The target is the Ner winged helix-turn-helix DNA-binding domain-containing protein from Methylobrevis pamukkalensis. The winged helix-turn-helix is a common DNA-binding fold. The binder is an antibody Fv, one heavy and one light variable domain. No binding experiment stands behind this page: the structures and the effects of every substitution are computed by a prediction model, not measured.

Target sequence: MVDMQTKTLTPQIPEKPAERRAWIKFQLELRGTTFTGLAAELGVTLQAVSNTAFGRPNNRVEARLAQEIGVPQAALFSEHFDSNGQRIRALSARRRHVTPSTPTHNVEFPEAC

Starting design, heavy then light: VH: QVQLKQSDAELVKPGASVKISCKASGYSSTYYFLHWVKQKPEQGLDWIGYIQLDDGTTKYNEKFKDKVTLTADKSSSTASMHLNSLTSEDSAVYFCKRRYRGLDYWGQGTTLTVSS VL: DILMTQSHKFMSTSVGDRVSITCKASQDVGNFVAWYQQKPGRSPKVLIYSMNQRQTGVPDRFTGSGSGTDFTLTISNVQSEDLTDYFCQQDLQLPLTFGVGTKLELK

Predicted structure:
Amino acid sequence: MVDMQTKTLTPQIPEKPAERRAWIKFQLELRGTTFTGLAAELGVTLQAVSNTAFGRPNNRVEARLAQEIGVPQAALFSEHFDSNGQRIRALSARRRHVTPSTPTHNVEFPEAC
Amino acid sequence: QVQLKQSDAELVKPGASVKISCKASGYSSTYYFLHWVKQKPEQGLDWIGYIQLDDGTTKYNEKFKDKVTLTADKSSSTASMHLNSLTSEDSAVYFCKRRYRGLDYWGQGTTLTVSS
Amino acid sequence: DILMTQSHKFMSTSVGDRVSITCKASQDVGNFVAWYQQKPGRSPKVLIYSMNQRQTGVPDRFTGSGSGTDFTLTISNVQSEDLTDYFCQQDLQLPLTFGVGTKLELK
């Protein structure tokens, strides 16, 4: 259950991808940085940062965007997290496998790139 | 580390214009917004506006838009604030500020005195 | 414009005390509040951002709290170097706006 105080302190973040990206860009400007600036600091392309702000899954870039703005990552990119706050990972379309009797909690699937 | 160096204090007459500069050193990228803030002695801070160092994109607080013009020269990593038609109300300390790697960096401030 | 109001321009305290400086926003600003410290003749220094996140290098005795429109900077175990000016800022929307400040003085 989310703390009522924590819930009321989370700003209303736009849900539509284009509006959310514009809002993120605006929040960065208020704080003195840019998508290009963050891309350089993270060692990724501008396109990676801009696409992540639009909603493309990228855990590392999402975390940095959320940190810069000062909101929880799961609040900023809620579609990437389930109701328990766990990150939703896409199943690789190239690989499916039947895991025998032991669940593998550490099995990673490639992110869409 | 990033350092912001502002131009020296100015003493000017009413009606004149002045340019205050802010030069970045210790950082090669120009992909950031430089904010400008006014502080009158023992009073609060007023946000003036910002300029994007690389492409010159600006945004102004409405109360300053007819007083202030912001410019940037990315080749020298220098931003400038031009204040026109000076009055005693413009006497203040002016700061430039940027954010880098999660930290705020402030210039040392430039004191403007408009003598009546 | 969002008005940030610090109701006390001056507050008296003693070294070792706990003091709370308040700030009220004229509308809901969520957690988009920062707290600054400014010593005489110096540039402002951010202490708290996003309402309750301590900036790197800021001592644990500085804490931020609040709810939507009412925000508090609390200094526990006040030190002599803490006897200076503090002001809040909202960074939800433009124009960015600041409180007029609270000077913390020796009782």

Residues are numbered sequentially along each chain as shown, not by an antibody scheme.

The modelled site combines helical residues, among them target W23, E29, L30, R31, E41, E68 and I69, with loop residues such as target P11, G32, T34, G70 and V71. It therefore offers a greasy patch, several charges and some exposed backbone. In the starting design, the heavy chain covered the stretch from target E29 to T36 and reached E41 and E68. Light F32 sat in the greasy patch formed by target P11, W23, I69 and V71, while light D91 formed a salt bridge with target R31.

## Step 1: heavy R101P, light F32H

Together, heavy R101P (CDR-H3) and light F32H (CDR-L1) were predicted to impair binding, so the starting design remained the working design. Heavy R101 had packed against target E41 and hydrogen-bonded to it through its backbone. Light F32 had packed against target P11, W23, I69 and V71. The model gave no reliable placement for the variant, so its new contacts are unknown. One possible reason is that histidine, being more polar than phenylalanine, suited the greasy patch less well, but the two substitutions were not separated.

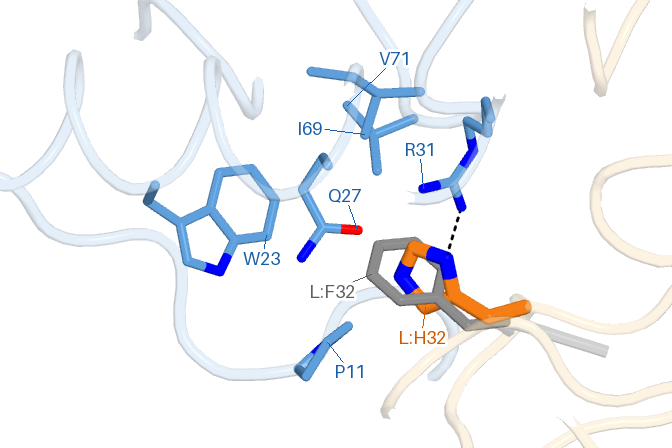
Light F32H, with the old side chain in gray, the new one in orange and target residues including P11, W23, I69 and V71 in blue. The close-ups each come from a single predicted structure, whose polar contacts are dashed; a bond that most other predictions lack is treated as absent in the text.

## Step 2: heavy G102L

Heavy G102L, in CDR-H3, was predicted to boost binding by a large margin and became the working design. The glycine had only grazed target R64 and E68. The leucine packed against target R64, Q67 and E68, and light S50 gained a hydrogen bond to the backbone of target G70. Glycine has no side chain, so the likely benefit was that leucine filled space left uncovered at this edge of the site.

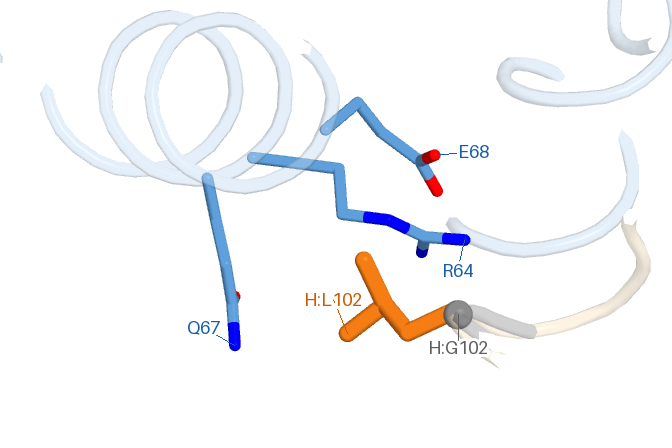
Heavy G102L beside target R64, Q67 and E68.

## Step 3: heavy R101I, light N31Y

The predicted effect of heavy R101I (CDR-H3) with light N31Y (CDR-L1) was negative, and the working design was kept. Heavy I101 preserved both the packing against target E41 and the backbone hydrogen bond to it. Light N31 had made slight contact with target L9, whereas Y31 packed against target T10 and V71. On paper the interface had lost little and gained some packing, so the contacts do not explain the result.

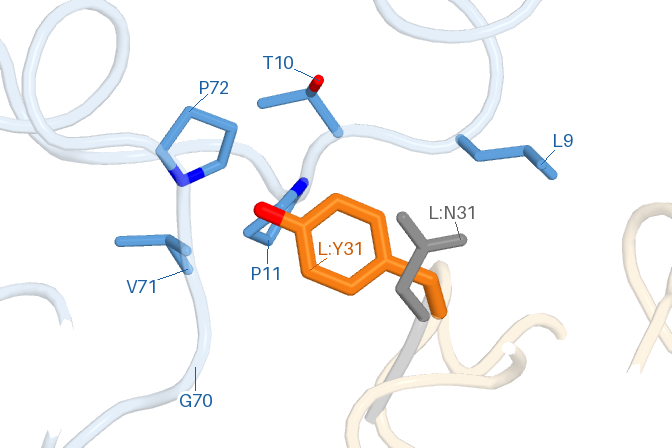
Light N31Y near target L9, T10, P11, G70 and V71.

## Step 4: heavy Y31G, light G30Y, light F32W

Heavy Y31G (CDR-H1), light G30Y and light F32W (both CDR-L1) were together predicted to diminish binding, and none was carried forward. Heavy Y31 had packed against target T36; G31 gave that up but added a backbone-to-backbone hydrogen bond with target T34. Light Y30 packed against target T10 and P11, where glycine had made no steady contact. Light W32 added packing on target P11 and Q27 and a hydrogen bond to the backbone of target I69. Heavy Y32 also gained contacts with target T33, G37 and E41. Against this, heavy H35 lost its hydrogen bonds to the backbone of target E29 and L30 and its packing on L30, which may have been part of the cost.

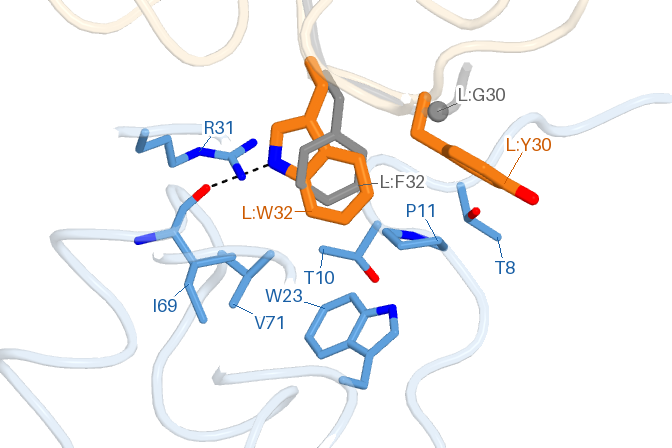
Light F32W and G30Y near target T10, P11, W23 and I69.

## Step 5: heavy Y31G, heavy F33Y, light F32W

Heavy Y31G and F33Y (both CDR-H1) with light F32W (CDR-L1) were predicted to impair binding severely. The working design stayed in place. Heavy G31 made the same exchange at target T34 and T36 as in step 4. Heavy Y33 kept the packing of F33 on target E29, G32 and T34 and added T33, while light W32 added target P11. The losses lay elsewhere: heavy H35 no longer hydrogen-bonded to the backbone of L30, and the light D91 and L92 backbone hydrogen bonds to target R31 and Q27 disappeared. A shifted light chain could account for part of the drop, but the trio does not show which substitution was responsible.

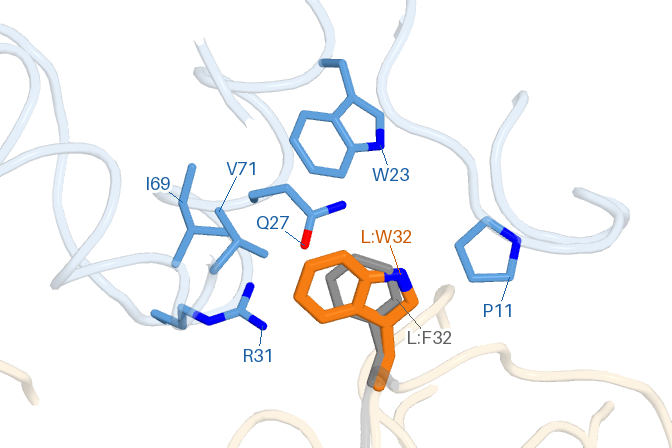
Light F32W near target P11, W23, I69 and V71, with the old binder laid onto the new pose.

## Step 6: light F32W

On its own, light F32W in CDR-L1 was predicted to diminish binding, so phenylalanine was retained. Tryptophan kept the packing on target W23, I69 and V71 and added Q12. Heavy Y32 again gained packing on target T33 and G37 and a hydrogen bond to E41. The contact list had grown while the prediction worsened. Tryptophan's larger ring system may simply fit this patch less comfortably, though the contacts do not show it.

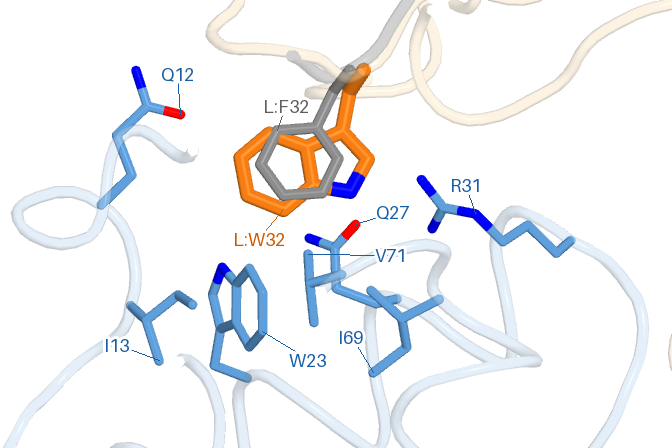
Light F32W near target Q12, W23, I69 and V71.

## Step 7: heavy H35V, heavy L102W

For heavy H35V (CDR-H1) and heavy L102W (CDR-H3), the predicted effect was strongly negative, and the working design was unchanged. Heavy H35 had hydrogen-bonded to the backbone of target E29 and L30 and packed on L30. Heavy L102 had packed on target R64, Q67 and E68. No dependable pose emerged for the variant. Valine's side chain cannot form hydrogen bonds, which is a plausible part of the loss, but the share due to L102W is unknown.

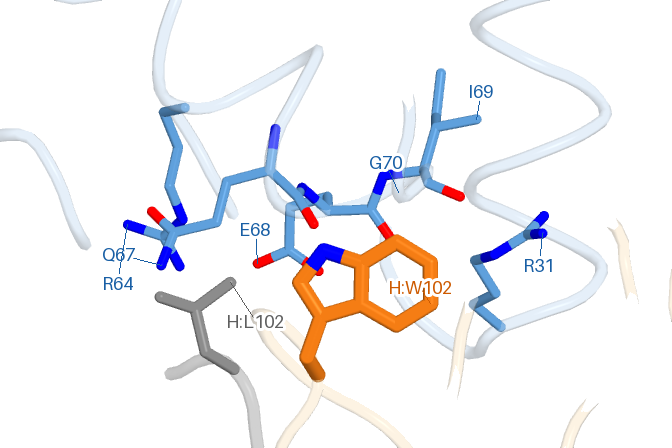
Heavy L102W near target R64, Q67 and E68, with the variant laid onto the earlier design's pose.

## Step 8: heavy Y31G, heavy F33Y, light F32Y

This set, heavy Y31G and F33Y in CDR-H1 with light F32Y in CDR-L1, was predicted to diminish binding greatly and was dropped. Heavy G31 and Y32 made the contacts seen in step 5, and heavy Y33 now also hydrogen-bonded to target E29. Light Y32, however, only skimmed target W23, I69 and V71, where F32 had packed firmly. The backbone hydrogen bonds of light D91 and L92 to target R31 and Q27 were lost as well. Tyrosine's added polarity may have weakened its hold on the greasy patch.

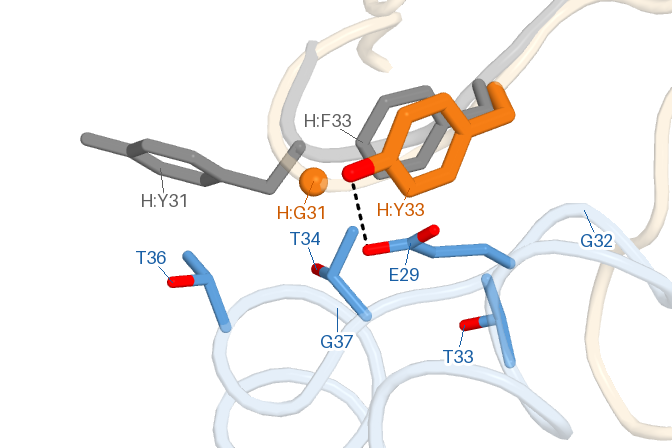
Heavy F33Y and Y31G near target E29, G32, T34 and T36.

## Step 9: heavy H35Y, heavy D104W, light V29P

Heavy H35Y (CDR-H1), heavy D104W (CDR-H3) and light V29P (CDR-L1) were predicted to leave binding about the same, and the working design was not replaced. Heavy Y35 kept the hydrogen bonds to the backbone of target E29 and L30 and the packing on L30, adding G32. Heavy W104 packed on target R31 and G32, where D104 had scarcely reached R31. Light position 29 made no steady contact in either form. Heavy L102 lost its packing on target R64, and light L92 lost its backbone hydrogen bond to Q27, so gains and losses may have cancelled.

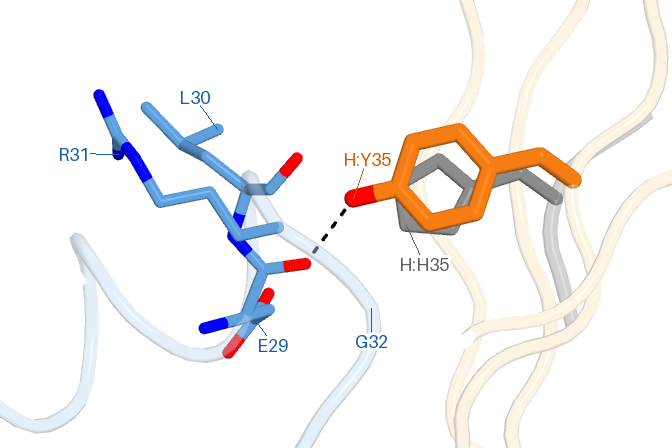
Heavy H35Y near target E29, L30, R31 and G32.

## Step 10: heavy Y31G, light G30Y

Heavy Y31G (CDR-H1) and light G30Y (CDR-L1) were together predicted to improve binding, and the pair became the working design. Heavy G31 traded packing on target T36 for a backbone-to-backbone hydrogen bond with T34. Light Y30 brought an aromatic ring against target T10 and P11. Heavy Y32 now packed on target T33 and G37 and hydrogen-bonded to the backbone of G37, while light F32 lost its packing on I69. The new contacts on both chains plausibly outweighed that loss, but the pair was not split. Step 4 had been this same pair plus light F32W, which again counts against tryptophan there.

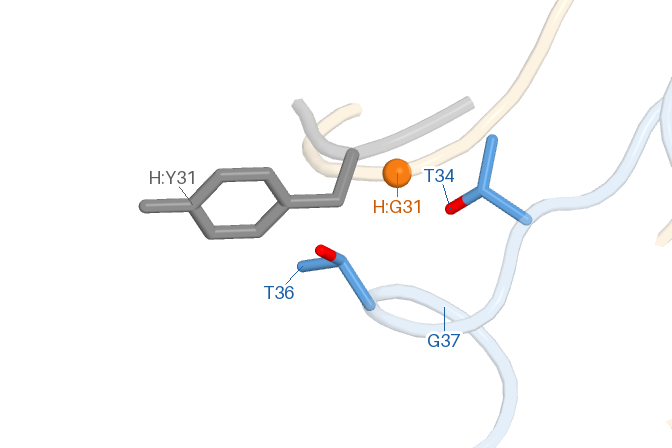
Heavy Y31G near target T34, T36 and G37.

## Step 11: heavy K97I, light Y49L, light S50N

Heavy K97I (CDR-H3), light Y49L (framework) and light S50N (CDR-L2) were jointly predicted to impair binding by a wide margin, and the working design stood. Heavy K97 and light Y49 had touched target R31 and Q67 only lightly. Light S50 had the firmer role, packing on target G70 and hydrogen-bonding to its backbone. The variant's pose was too uncertain to read. Asparagine is bulkier than serine and may have crowded this spot, though any of the three could be to blame.

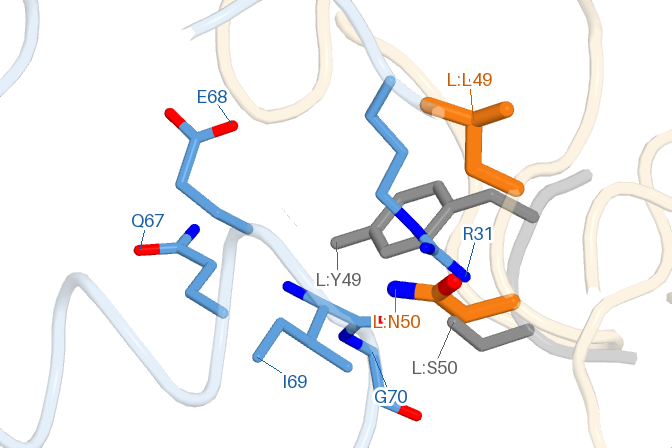
Light S50N and Y49L near target Q67, E68 and G70, with the variant laid onto the earlier design's pose.

## Step 12: heavy Y100N

Heavy Y100N, a single substitution in CDR-H3, had a strongly negative predicted effect and was not adopted. Heavy Y100 had packed against target E41. With asparagine, the model no longer settled on a credible pose. Asparagine is smaller and lacks the aromatic ring, so lost packing is the likeliest reason. No other substitution shared the blame here.

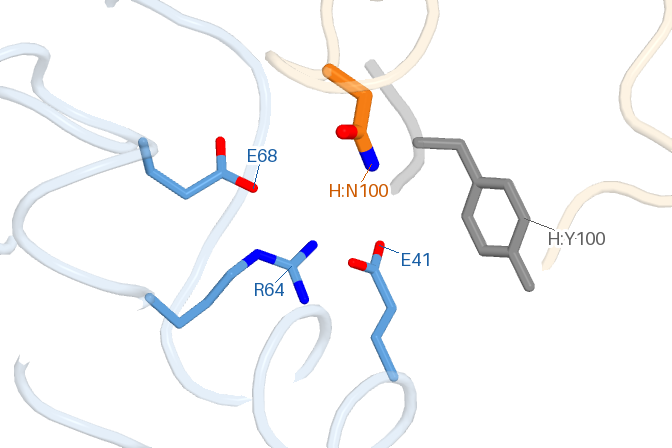
Heavy Y100N near target E41, R64 and E68, with the variant laid onto the earlier design's pose.

## Step 13: heavy R99Y, heavy R101I, light Y30V

Heavy R99Y and R101I (both CDR-H3) with light Y30V (CDR-L1) were predicted to diminish binding sharply, leaving the working design as it was. Heavy R99 had formed a salt bridge with target E68 and packed on R31 and G32. Heavy R101 had contacted target E41, and light Y30 had packed on T10 and P11. The new contacts could not be read with any confidence. Tyrosine carries no positive charge to pair with E68, which probably hurt, but the three effects remain entangled.

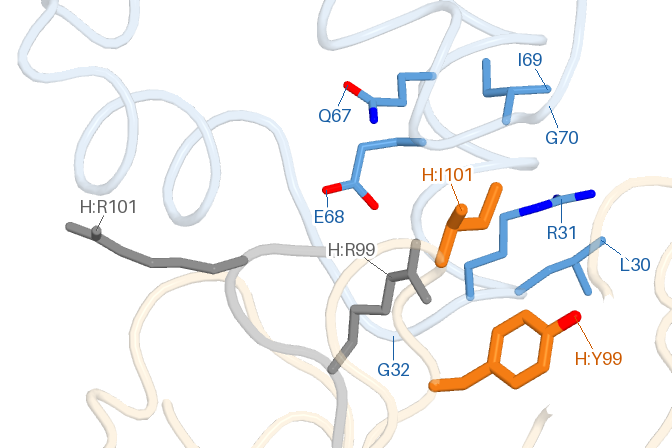
Heavy R99Y and R101I near target R31, G32 and E68, with the variant laid onto the earlier design's pose.

## Step 14: heavy Y32T, light F32Y

With heavy Y32T (CDR-H1) and light F32Y (CDR-L1), binding was predicted to be much impaired, and neither was kept. Heavy Y32 had packed on target T33, G37 and E41 and hydrogen-bonded to both E41 and the backbone of G37. Light F32 had packed on target P11, W23 and V71. The variant yielded no pose worth interpreting. Threonine is much smaller than tyrosine and probably could not cover the same surface.

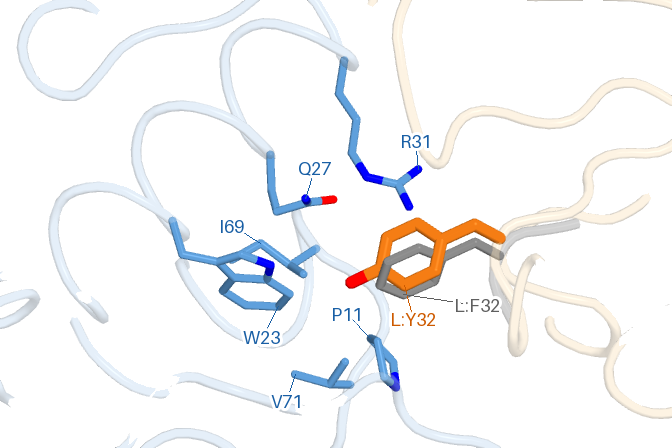
Light F32Y near target P11, W23 and V71.

## Step 15: heavy L102E, light S50T, light D91Y

Heavy L102E (CDR-H3), light S50T (CDR-L2) and light D91Y (CDR-L3) were predicted to impair binding heavily, so the working design held. Heavy L102 had packed on target R64, Q67 and E68, and light S50 had bonded to the backbone of G70. Light D91 had formed a salt bridge and a backbone hydrogen bond with target R31. The variant's own contacts could not be trusted. Replacing aspartate with uncharged tyrosine removed the partner for R31's positive charge, a probable but unisolated cost.

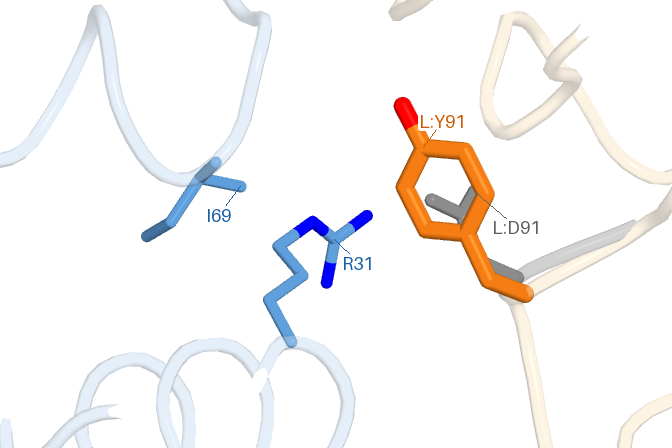
Light D91Y near target R31 and I69, with the variant laid onto the earlier design's pose.

## Step 16: heavy Y32L, heavy Y100N, light F32E

Heavy Y32L (CDR-H1), heavy Y100N (CDR-H3) and light F32E (CDR-L1) had a strongly negative predicted effect, and the working design was retained. Heavy Y32 had bonded to target G37 and E41, heavy Y100 had packed on E41, and light F32 had lain against P11, W23 and V71. The replacement contacts were unresolved. Y100N alone had already been damaging in step 12. Glutamate's charge is also a likely misfit among greasy residues, though its own share cannot be read from this set.

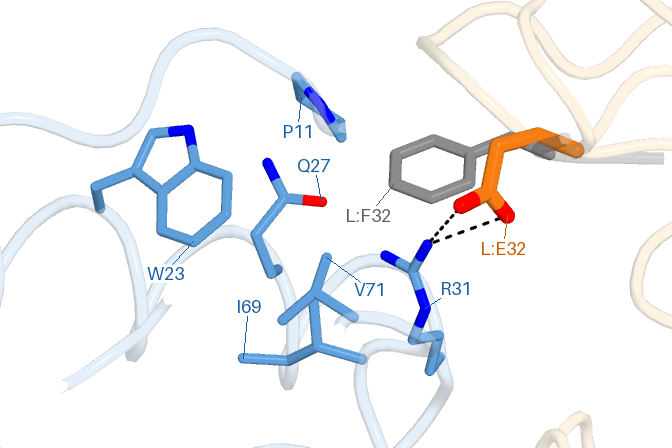
Light F32E near target P11, W23, I69 and V71.

## Step 17: heavy F33Y, heavy Q52L, heavy R101S

Heavy F33Y (CDR-H1), Q52L (CDR-H2) and R101S (CDR-H3) were together predicted to improve binding, and all three entered the working design. Heavy Y33 kept the packing of F33 on target E29, G32 and T34 and its backbone-to-backbone hydrogen bond with G32. Position 52 brushed target T34 before and after. Heavy S101 gave up the packing on target E41 but kept the backbone hydrogen bond to it. Nothing in these contacts accounts for the gain, and the credit cannot be divided.

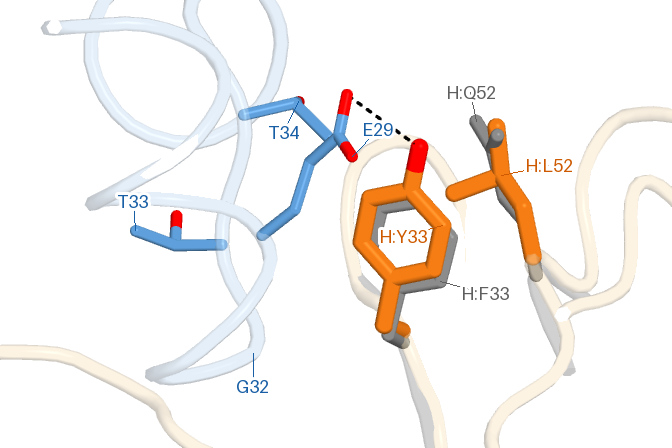
Heavy F33Y and Q52L near target E29, G32, T33 and T34.

## Step 18: heavy T58A, light L96F

Heavy T58A (CDR-H2) and light L96F (CDR-L3) were predicted to make next to no difference to binding, and the working design was kept. Heavy position 58 made no steady contact in either form. Light F96 packed on target L30, which L96 had barely reached, and heavy K59 gained a salt bridge with E29. In exchange, heavy H35 lost its hydrogen bond to the backbone of E29 and its packing on L30, and light F32 lost W23. These changes may have offset one another.

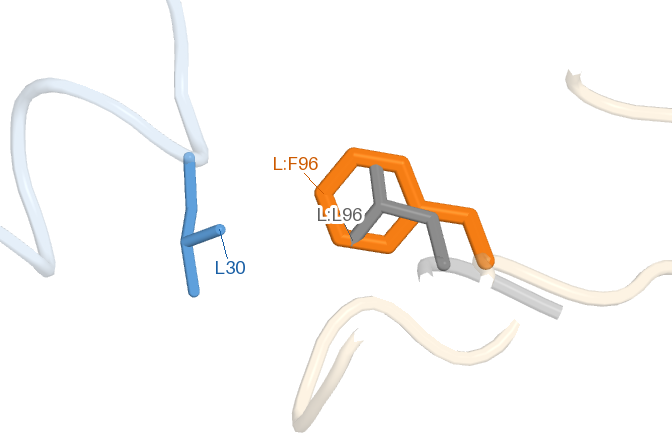
Light L96F near target L30.

## The final design

The best design overall was the one from step 17, carrying heavy Y31G, F33Y, Q52L, R101S and G102L and light G30Y. It was predicted to bind far better than the starting design.

Final design, heavy then light: VH: QVQLKQSDAELVKPGASVKISCKASGYSSTGYYLHWVKQKPEQGLDWIGYILLDDGTTKYNEKFKDKVTLTADKSSSTASMHLNSLTSEDSAVYFCKRRYSLLDYWGQGTTLTVSS VL: DILMTQSHKFMSTSVGDRVSITCKASQDVYNFVAWYQQKPGRSPKVLIYSMNQRQTGVPDRFTGSGSGTDFTLTISNVQSEDLTDYFCQQDLQLPLTFGVGTKLELK

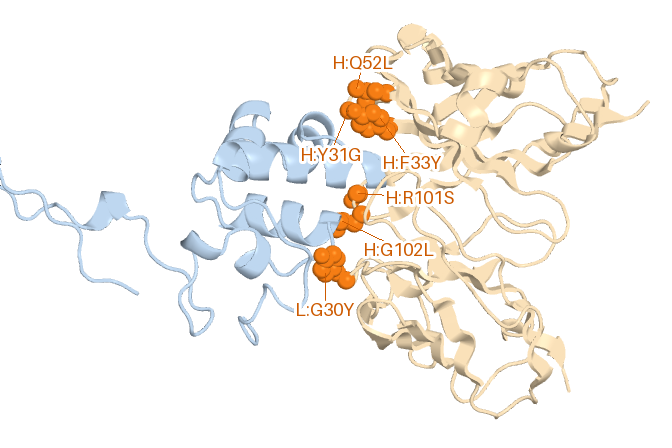
The whole final complex, with the target in pale blue, the binder in pale orange and the side chains that differ from the start as orange spheres.

## What this target wants from a binder

The clearest lessons come from substitutions tested alone. The predictions favored a greasy, medium-sized side chain at heavy 102, against target R64, Q67 and E68: leucine was far better than glycine, while tryptophan and glutamate appeared only in losing sets. They also favored an aromatic at heavy 100, against target E41, where asparagine alone was very costly.

Light 32 should stay phenylalanine, against target P11, W23 and V71. Tryptophan lost on its own despite extra contacts, and histidine, tyrosine and glutamate all sat in losing sets.

Other positions carry more doubt. Glycine at heavy 31 and tyrosine at light 30 were favored as a pair. Tyrosine at heavy 32, arginine at heavy 99 facing target E68, serine at light 50 beside G70 and aspartate at light 91 facing R31 all look worth keeping, since every set that replaced them lost badly, but none was tested alone. At heavy 35, a side chain able to hydrogen-bond to the target backbone seems sensible: tyrosine was tolerated in a neutral set, whereas valine was in a losing one.

Heavy 101 does not appear to need its arginine, since serine was part of a winning set. Tyrosine at heavy 33 appeared in both losing and winning sets, so its own effect remains open. Above all, the predictions favor avoiding polar or oversized groups in the greasy patch, and warn against judging a substitution by its number of contacts alone.